User: How does this starting nanobody sit on its target, a bacterial 3-alpha-(or 20-beta)-hydroxysteroid dehydrogenase?

Target: MELSGQVAVVTGGASGLGLATTQALRAAGAKVVILDLPRSDGQRLEDEDPANIRFAPADVRKEEQVSAALDIAAELGPLRVAVNCAGTGAGIRVVSKTGPHPLADFQRVIDINLVGSFNVIRLAAERMQQQPLLGEERGVIINTASVAAYDGQIGQAAYSASKSGIVGLTLPVARELASTQIRVNTIAPGLFDTPLLASLPEAARQSLGQQVPHPSRLGNPAEYAALVAHIVSNPMINGETIRVDGAIRMTAR

Nanobody: QVQLQESGGGLVQAGGSLRLSCKASGITEKFDIMTWYRQAPGKERELVALILLEGFTHTVDSVKGRFTISRDNVQNTVYLEMNNLKPEDTAVYYCNARLVREKEEYWGQGTQVTVSS

This is the structural model for those sequences.
């Protein structure tokens, strides 16, 4: 799918993997709506490129706020790409010395990661199916899972469950949306050098990178975004989850 | 004002166990990264373990299988469970916490762990 004159929405698009995705889609000729929290860098990114980047402050759980972000996208042009990069976590054991895992913390992770991704999928797909064909298709939706969906560690029950749910919904949603020529895929990243990990001292970052068989380093956010761009350009990739992780298999601890 | 307070250090015989705690006060935000460092006499401070908000943990090879990091986001507390302690684990253990977006980093005062042979 050629993106010149087209519009993409990137959730979590103001930082980390989402920012790299925003930048890659811009380089491919798309205008990008950054759907991120109000206190994110989204406004600064809009101010730096106001013709091509718009900030839409939103919580992915809130239908009205996501719809408002998609209305902003409609002002810019045809919505063709939606990338779900927004997410959160909770490092809580099932049972600890202070008691069982608080159910509310588990629910919050499910609501943001899984329900929030699905909310964006359903609302974006409704808009995409109203667009004319661009070549042979109407749109592409890309979700972000995690290697924790497969190799989750102790303390990651909520995170792993939420990311596994994203893996699980990928194929059935892709099959449903095939009738309106919309593709749906998921990327499962490993350890990436986002602002989170980049804030650590170099020795700590190198220690983390040693867990990765090859290349023995943290992934570059641009490497995640390169796969996003390739999925957009390759119509035969549909209903799939792709690990991008240097062959890491996380240990239990 | 934000403060990190370590506790649970002390003197223990080789093969013994300790549980370090680090409680954050003066803040309601949940830290993006919480980390344990240690510094032995005459050596540089080194990473021991870290835990991210989403629950990912990393423990350095020298203590893997013996030390476990965990956190309680409700109480804003990070723990280090240290088992099968060795004399080379003798150090001051420091708690560190980061808010990445805010570019804020906090250190505790440290707690002494001494492992006798």
């Amino acid at each position: 799918m050629e993106l010149s004159g087209q519009v993409a929405v990137v959730t979590g698009g103001a930082s980390g993997l989402g920012l790299a995705t925003t930048q890659a889609l811009r380089a491919a000729g798309a205008k990008v709506v950054i759907l991120d929290l109000p206190r994110s860098d989204g406004q600064r990114l809009e101010d730096e490129d106001p013709a091509n980047i718009r900030f839409a402050p939103a919580d992915v759980r809130k239908e009205e706020q996501v719809s408002a972000a998609l209305d902003i996208a409609a002002e810019l042009g045809p919505l063709r790409v939606a990338v779900n990069c927004a997410g959160t976590g909770a490092g809580i054991r099932v049972v600890s010395k202070t008691g069982p895992h608080p159910l509310a913390d588990f629910q919050r992770v499910i609501d943001i990661n899984l329900v929030g991704s699905f909310n964006v999928i359903r609302l974006a797909a409704e808009r995409m199916q109203q667009q004319p064909l661009l070549g042979e298709e109407r749109g592409v939706i890309i979700n972000t899972a995690s290697v924790a969906a497969y190799d989750g560690q102790i303390g990651q029950a909520a995170y792993s469950a939420s990311k596994s749910g994203i893996v699980g919904l990928t194929l059935p949603v892709a099959r449903e949306l095939a009738s309106t020529q919309i593709r749906v895929n998921t990327i499962a990243p490993g350890l990436f050098d986002t602002p989170l990990l980049a804030s650590l001292p170099e020795a700590a970052r190198q220690s983390l990178g040693q867990q990765v068989p090859h290349p023995s380093r943290l992934g570059n956010p641009a490497e995640y975004a390169a796969l996003v761009a390739h999925i957009v350009s390759n119509p035969m990739i549909n209903g799939e989850t792709i690990r991008v992780d240097g062959a890491i298999r996380m240990t239990a601890r | 004002q934000v403060q990190l307070q370590e506790s649970g250090g002390g003197l223990v015989q080789a093969g013994g166990s300790l549980r370090l705690s680090c409680k954050a006060s003066g803040i309601t935000e949940k830290f993006d990264i919480m980390t344990w460092y240690r510094q032995a006499p005459g050596k540089e401070r080194e990473l021991v373990a870290l835990i991210l908000l989403e629950g990912f943990t990393h423990t350095v090879d020298s203590v893997k299988g013996r030390f476990t990091i965990s956190r309680d986001n409700v109480q804003n507390t990070v723990y280090l469970e240290m088992n099968n302690l060795k004399p080379e684990d003798t150090a001051v253990y420091y708690c560190n916490a980061r808010l990445v977006r805010e570019k804020e980093e906090y250190w505790g005062q440290g707690t002494q762990v001494t492992v006798s042979s």

Expert: The binder's CDR2 lies across the target's Leu196, Leu200 and Leu208, and its Leu53 forms a backbone hydrogen bond with target Gly91. In CDR1, Lys30 makes a salt bridge to target Asp105, while CDR3 approaches target Pro195 and Arg39. Numbering is sequential along each chain, not an antibody scheme. All structures and binding outcomes here are computed, not measured.

User: What does G55N do?

Expert: G55N is predicted to diminish binding. The CDR2 glycine only grazes the target, whereas asparagine presses against target Gln156. The binder shifts and loses its backbone bond to target Gly91, suggesting there is little room for a side chain here.

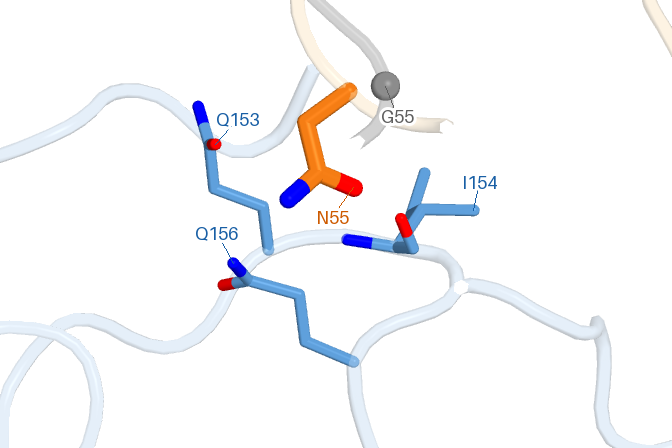
G55N near target Gln153, Ile154 and Gln156 (blue), with the old residue gray, the new one orange and the old binder laid onto the new pose. Throughout, dashed lines are the polar contacts of just the one model drawn; only those that persist from model to model count as bonds in the text.

User: And F56Y, next door?

Expert: F56Y is also predicted to diminish binding. The binder's Phe56 nestles among target Gln153, Leu191, Leu208 and Met250. An added hydroxyl may suit this mostly greasy pocket poorly, but the variant cannot be placed reliably, so its contacts offer no explanation.

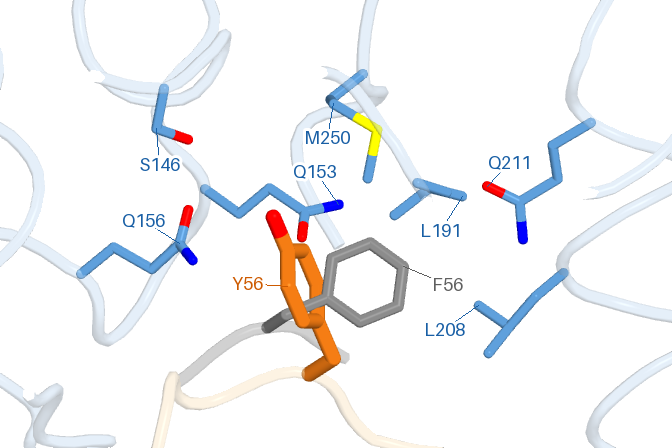
F56Y among target Gln153, Leu191, Leu208 and Met250.

User: What about D32T+F56M?

Expert: Together they are predicted to diminish binding. In CDR1, Thr32 meets target Leu196 more fully than aspartate does. The binder's Met56 keeps target Leu191 and Met250 but gives up Gln153 and Leu208. The ring may fill that pocket better, though neither substitution is tested alone.

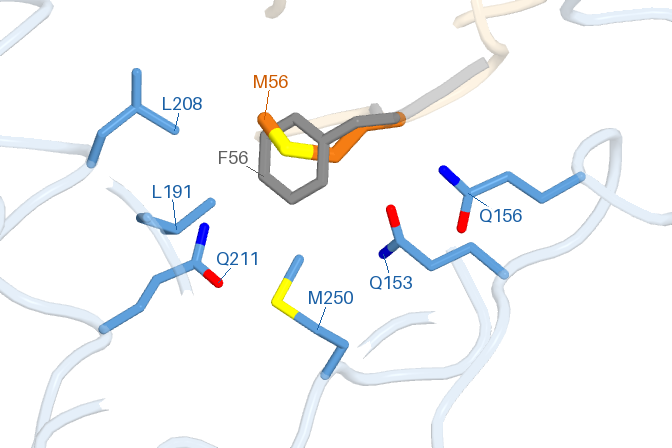
F56M with target Gln153, Leu191, Leu208 and Met250.

User: How does L52I fare?

Expert: Predicted binding is essentially unchanged. This CDR2 leucine touches target Leu196 and Leu197, while the equally hydrophobic isoleucine retains only Leu196. The starting design remains the current lead.

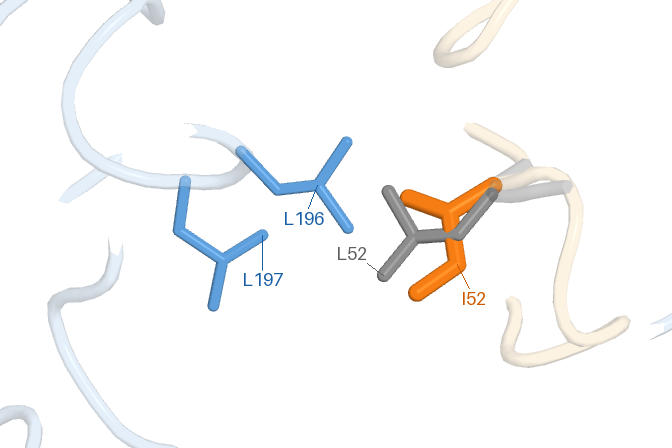
L52I beside target Leu196 and Leu197.

User: What happens with H58Y?

Expert: H58Y is predicted to boost binding and gives the new current lead. In CDR2, histidine hydrogen-bonds to target Ser207 and Gln211; tyrosine instead lies along the target helix at Ala203, Ala204 and Ser207. The binder repositions, bringing its Leu50 against target Pro201 and its framework Asn73 into a hydrogen bond with the backbone of target Gly91. The small alanines plausibly offer a flat surface for the larger ring.

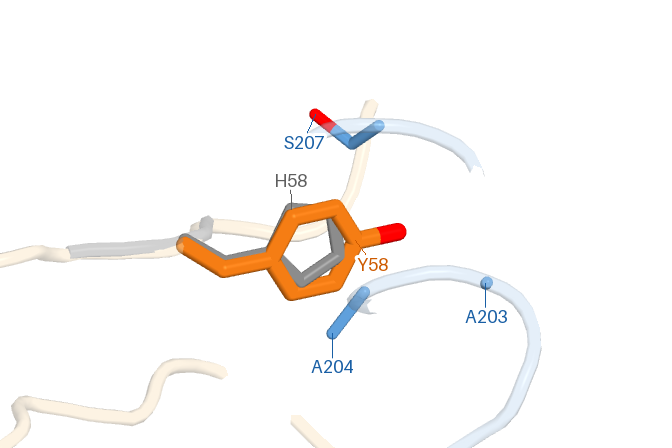
H58Y at target Ala203, Ala204 and Ser207, with the old binder laid onto the new pose.

User: And K30N?

Expert: K30N is predicted to diminish binding sharply. The CDR1 lysine pairs with target Asp105, whereas the shorter, neutral asparagine finds no lasting partner. The binder's Asn73 and Val74 also lose contacts, so the salt bridge may steady this whole edge of the interface.

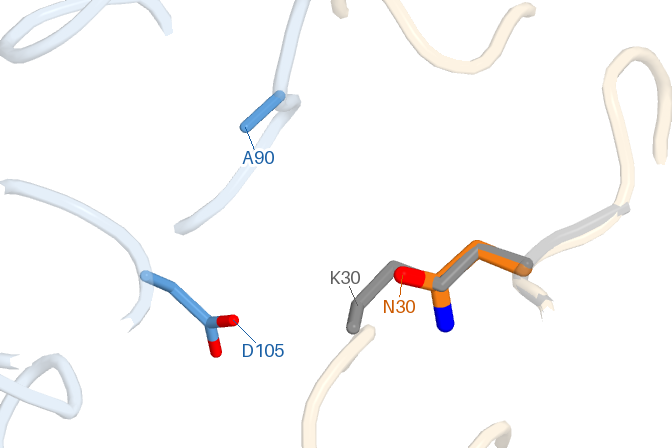
K30N near target Ala90 and Asp105.

User: What does E29Y do?

Expert: It is predicted to diminish binding greatly. In the current lead, Glu29 of CDR1 forms a salt bridge with Arg39 on a target loop, which tyrosine merely brushes. Losing that charge pair probably matters, and a new one between binder Glu81 and target Lys97 does not compensate.

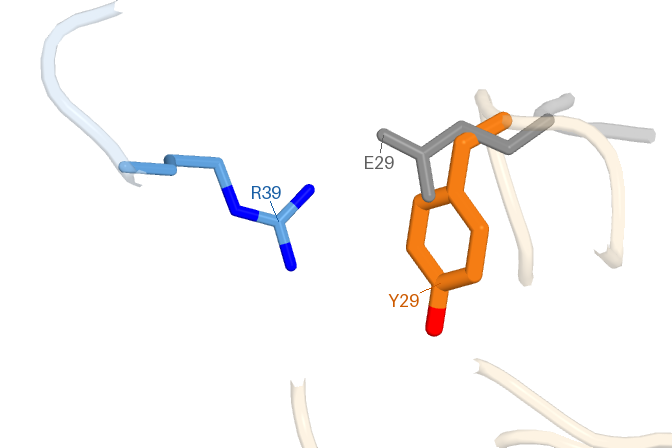
E29Y beside target Arg39.

User: How about I33S+Y58L?

Expert: This pair is predicted to diminish binding steeply. The CDR1 isoleucine rests on target Leu196 and Leu200, while small, polar serine scarcely reaches Leu200. The binder's Leu58 stays on the target helix, exchanging Ala203 for Leu208. Reduced hydrophobic cover is a likely cause, but the trial cannot divide the blame.

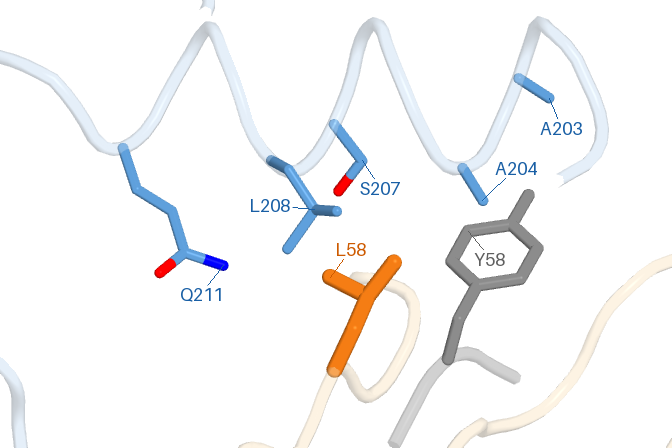
Y58L along target Ala203, Ala204, Ser207 and Leu208.

User: What comes of R101H, in CDR3?

Expert: R101H is predicted to diminish binding by a wide margin. Arginine only skims target Ser15 and Leu37, and histidine settles against target Ser40. These contacts do not explain so large a loss.

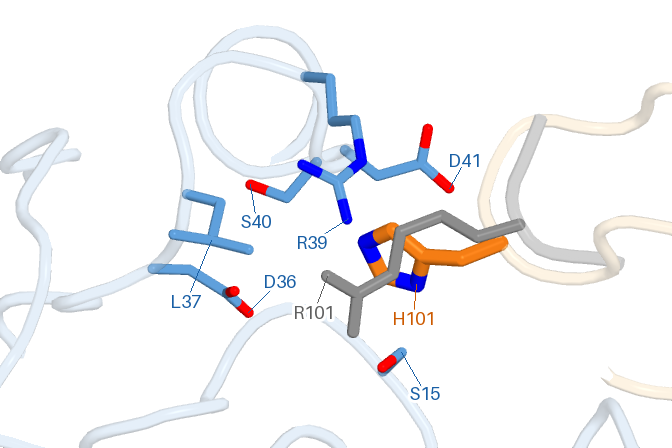
R101H near target Ser15, Leu37, Arg39 and Ser40.

User: And E54M+E102R?

Expert: The combination is predicted to boost binding, and both substitutions enter the current lead. In CDR2, Glu54 makes only glancing contact, whereas methionine fits against target Gly89, Ala90, Gln156 and Tyr159. In CDR3, Arg102 replaces a salt bridge to target Arg39 with a close approach of like charges. The flexible, nonpolar methionine probably outweighs that repulsion, although its effect is not isolated here.

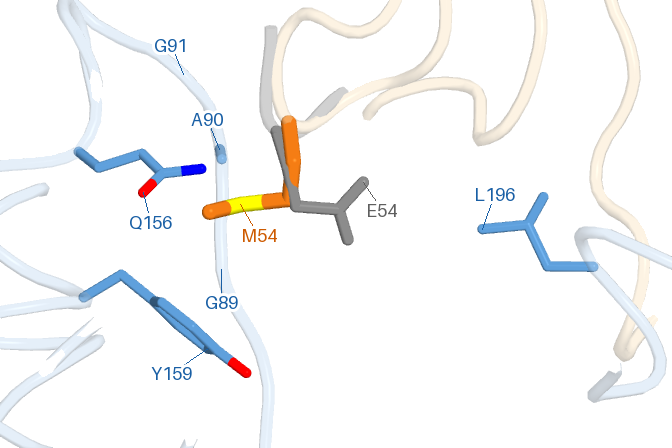
E54M among target Gly89, Ala90, Gln156 and Tyr159.

User: What about M54A+Y58V?

Expert: These are predicted to diminish binding severely. The binder's Ala54 has a backbone hydrogen bond to target Gln156 but lacks methionine's snug fit. Its Val58 touches target Ala204 and Leu208, where tyrosine covers Ala203 and Ala204. Both side chains shrink, and either could leave too little surface buried.

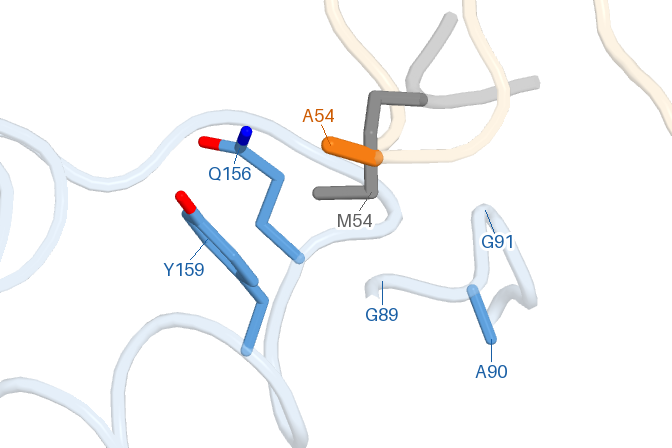
M54A with target Gly89, Ala90, Gln156 and Tyr159.

User: How does Y58W+E102Y compare, or Y58W+R102Y as written from the current lead?

Expert: Y58W+R102Y is predicted to boost binding and is carried forward. The binder's broader Trp58 keeps target Ala203 and Ala204 and extends to Pro201. Its Tyr102 lies against target Arg39 without arginine's like charge, and its Glu104 gains a salt bridge to that same residue. Wider ring contact and relief of repulsion may both help, but their shares are unknown.

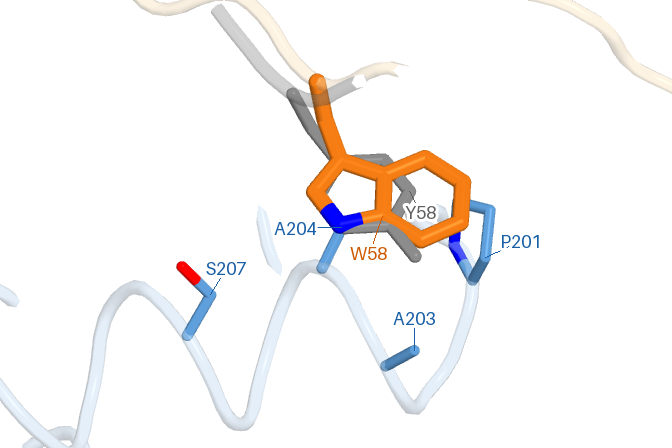
Y58W at target Pro201, Ala203, Ala204 and Ser207.

User: What does D32H+L50I do?

Expert: The pair is predicted to diminish binding. The binder's His32, like aspartate, hardly meets target Leu196, and its Ile50 retains leucine's partners, target Leu200 and Pro201. The substituted sites thus explain little, though elsewhere binder Lys30 parts from target Ala90, and binder Leu52 from target Leu196.

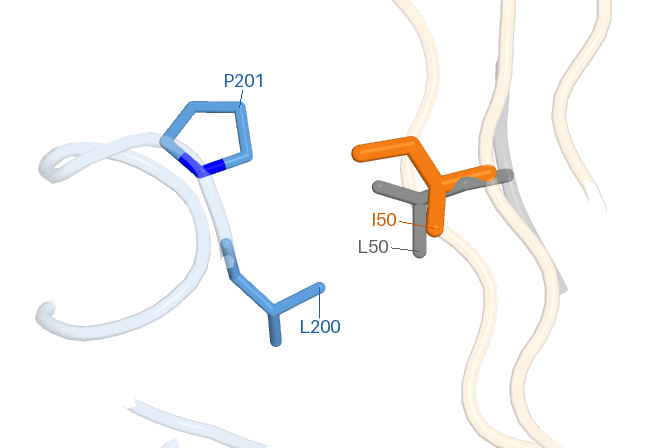
L50I beside target Leu200 and Pro201.

User: And M54L+V100W?

Expert: M54L+V100W is predicted to diminish binding. The binder's branched Leu54 keeps target Gly89, Ala90 and Tyr159 but misses Gln156. In CDR3, Trp100 adds target Ser15 to valine's partners, Pro195 and Leu196, while binder Leu52 loses target Leu196. Either leucine's shorter reach or tryptophan's bulk could be responsible.

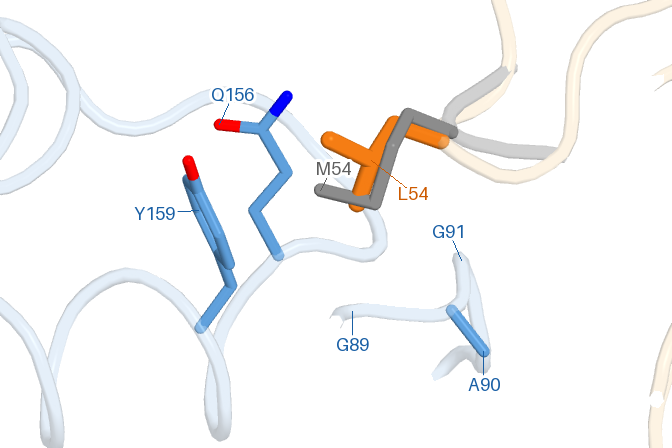
M54L among target Gly89, Ala90, Gln156 and Tyr159.

User: What about M54D alone?

Expert: On its own, M54D is predicted to diminish binding. Aspartate gives up methionine's contacts with target Gly89, Ala90, Gln156 and Tyr159, and just grazes Gly91. Together with the glutamate, alanine and leucine variants, this suggests that the site prefers a long, uncharged side chain.

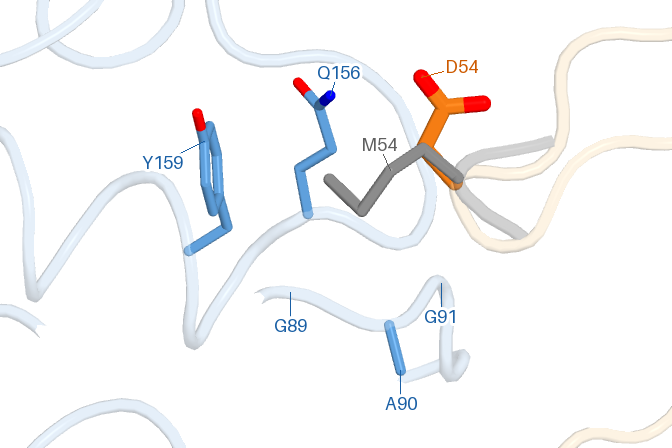
M54D near target Gly89, Ala90, Gly91, Gln156 and Tyr159.

User: How does Y102W fare?

Expert: It is predicted to leave binding about level, so the current lead keeps tyrosine. Tryptophan still rests against target Arg39 and adds Leu37, while binder Lys30 loses touch with target Ala90. Either aromatic ring seems to serve.

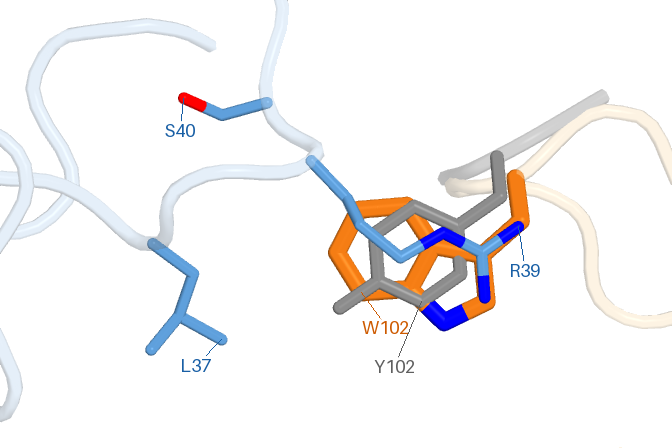
Y102W beside target Leu37, Arg39 and Ser40.

User: Which design is best overall?

Expert: The best carries E54M+H58W+E102Y relative to the start. Together these are predicted to boost binding greatly, and the interface is modelled with confidence.

Its sequence is: QVQLQESGGGLVQAGGSLRLSCKASGITEKFDIMTWYRQAPGKERELVALILLMGFTWTVDSVKGRFTISRDNVQNTVYLEMNNLKPEDTAVYYCNARLVRYKEEYWGQGTQVTVSS

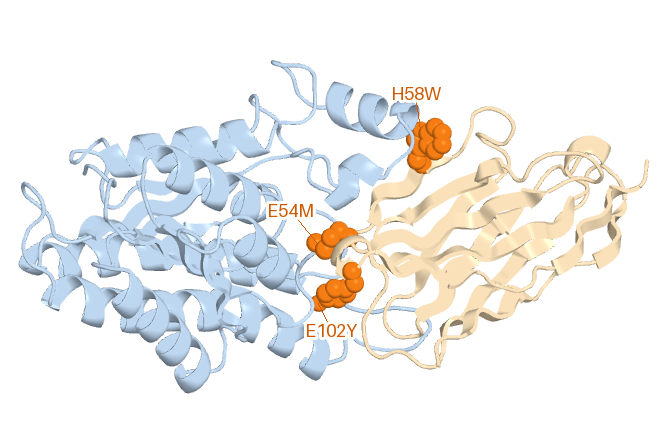
The whole final complex, with the target pale blue, the binder pale orange and the side chains of E54M+H58W+E102Y as orange spheres.

User: What does this target want from a binder?

Expert: The predictions favor a largely hydrophobic CDR2: a long, flexible Met54 against target Gly89, Ala90, Gln156 and Tyr159, a broad aromatic ring at binder position 58 over target Pro201, Ala203 and Ala204, and Phe56 by target Leu208. The binder's Ile33, Leu50, Leu52 and Val100 cover the target loop around Leu196 and Leu200.

Around that core, they favor complementary charges: binder Lys30 for target Asp105, and binder Glu29 and Glu104 for target Arg39, with an aromatic residue at binder position 102 alongside. The binder's Arg101 is worth keeping, though the reason is unclear.

On the binder, the predictions argue against removing the charges at positions 29 and 30, placing a short or acidic residue at 54, crowding position 55 with asparagine, or adding a hydroxyl to Phe56. Smaller aliphatic residues at 58 also look unfavorable, though they appear only in paired substitutions.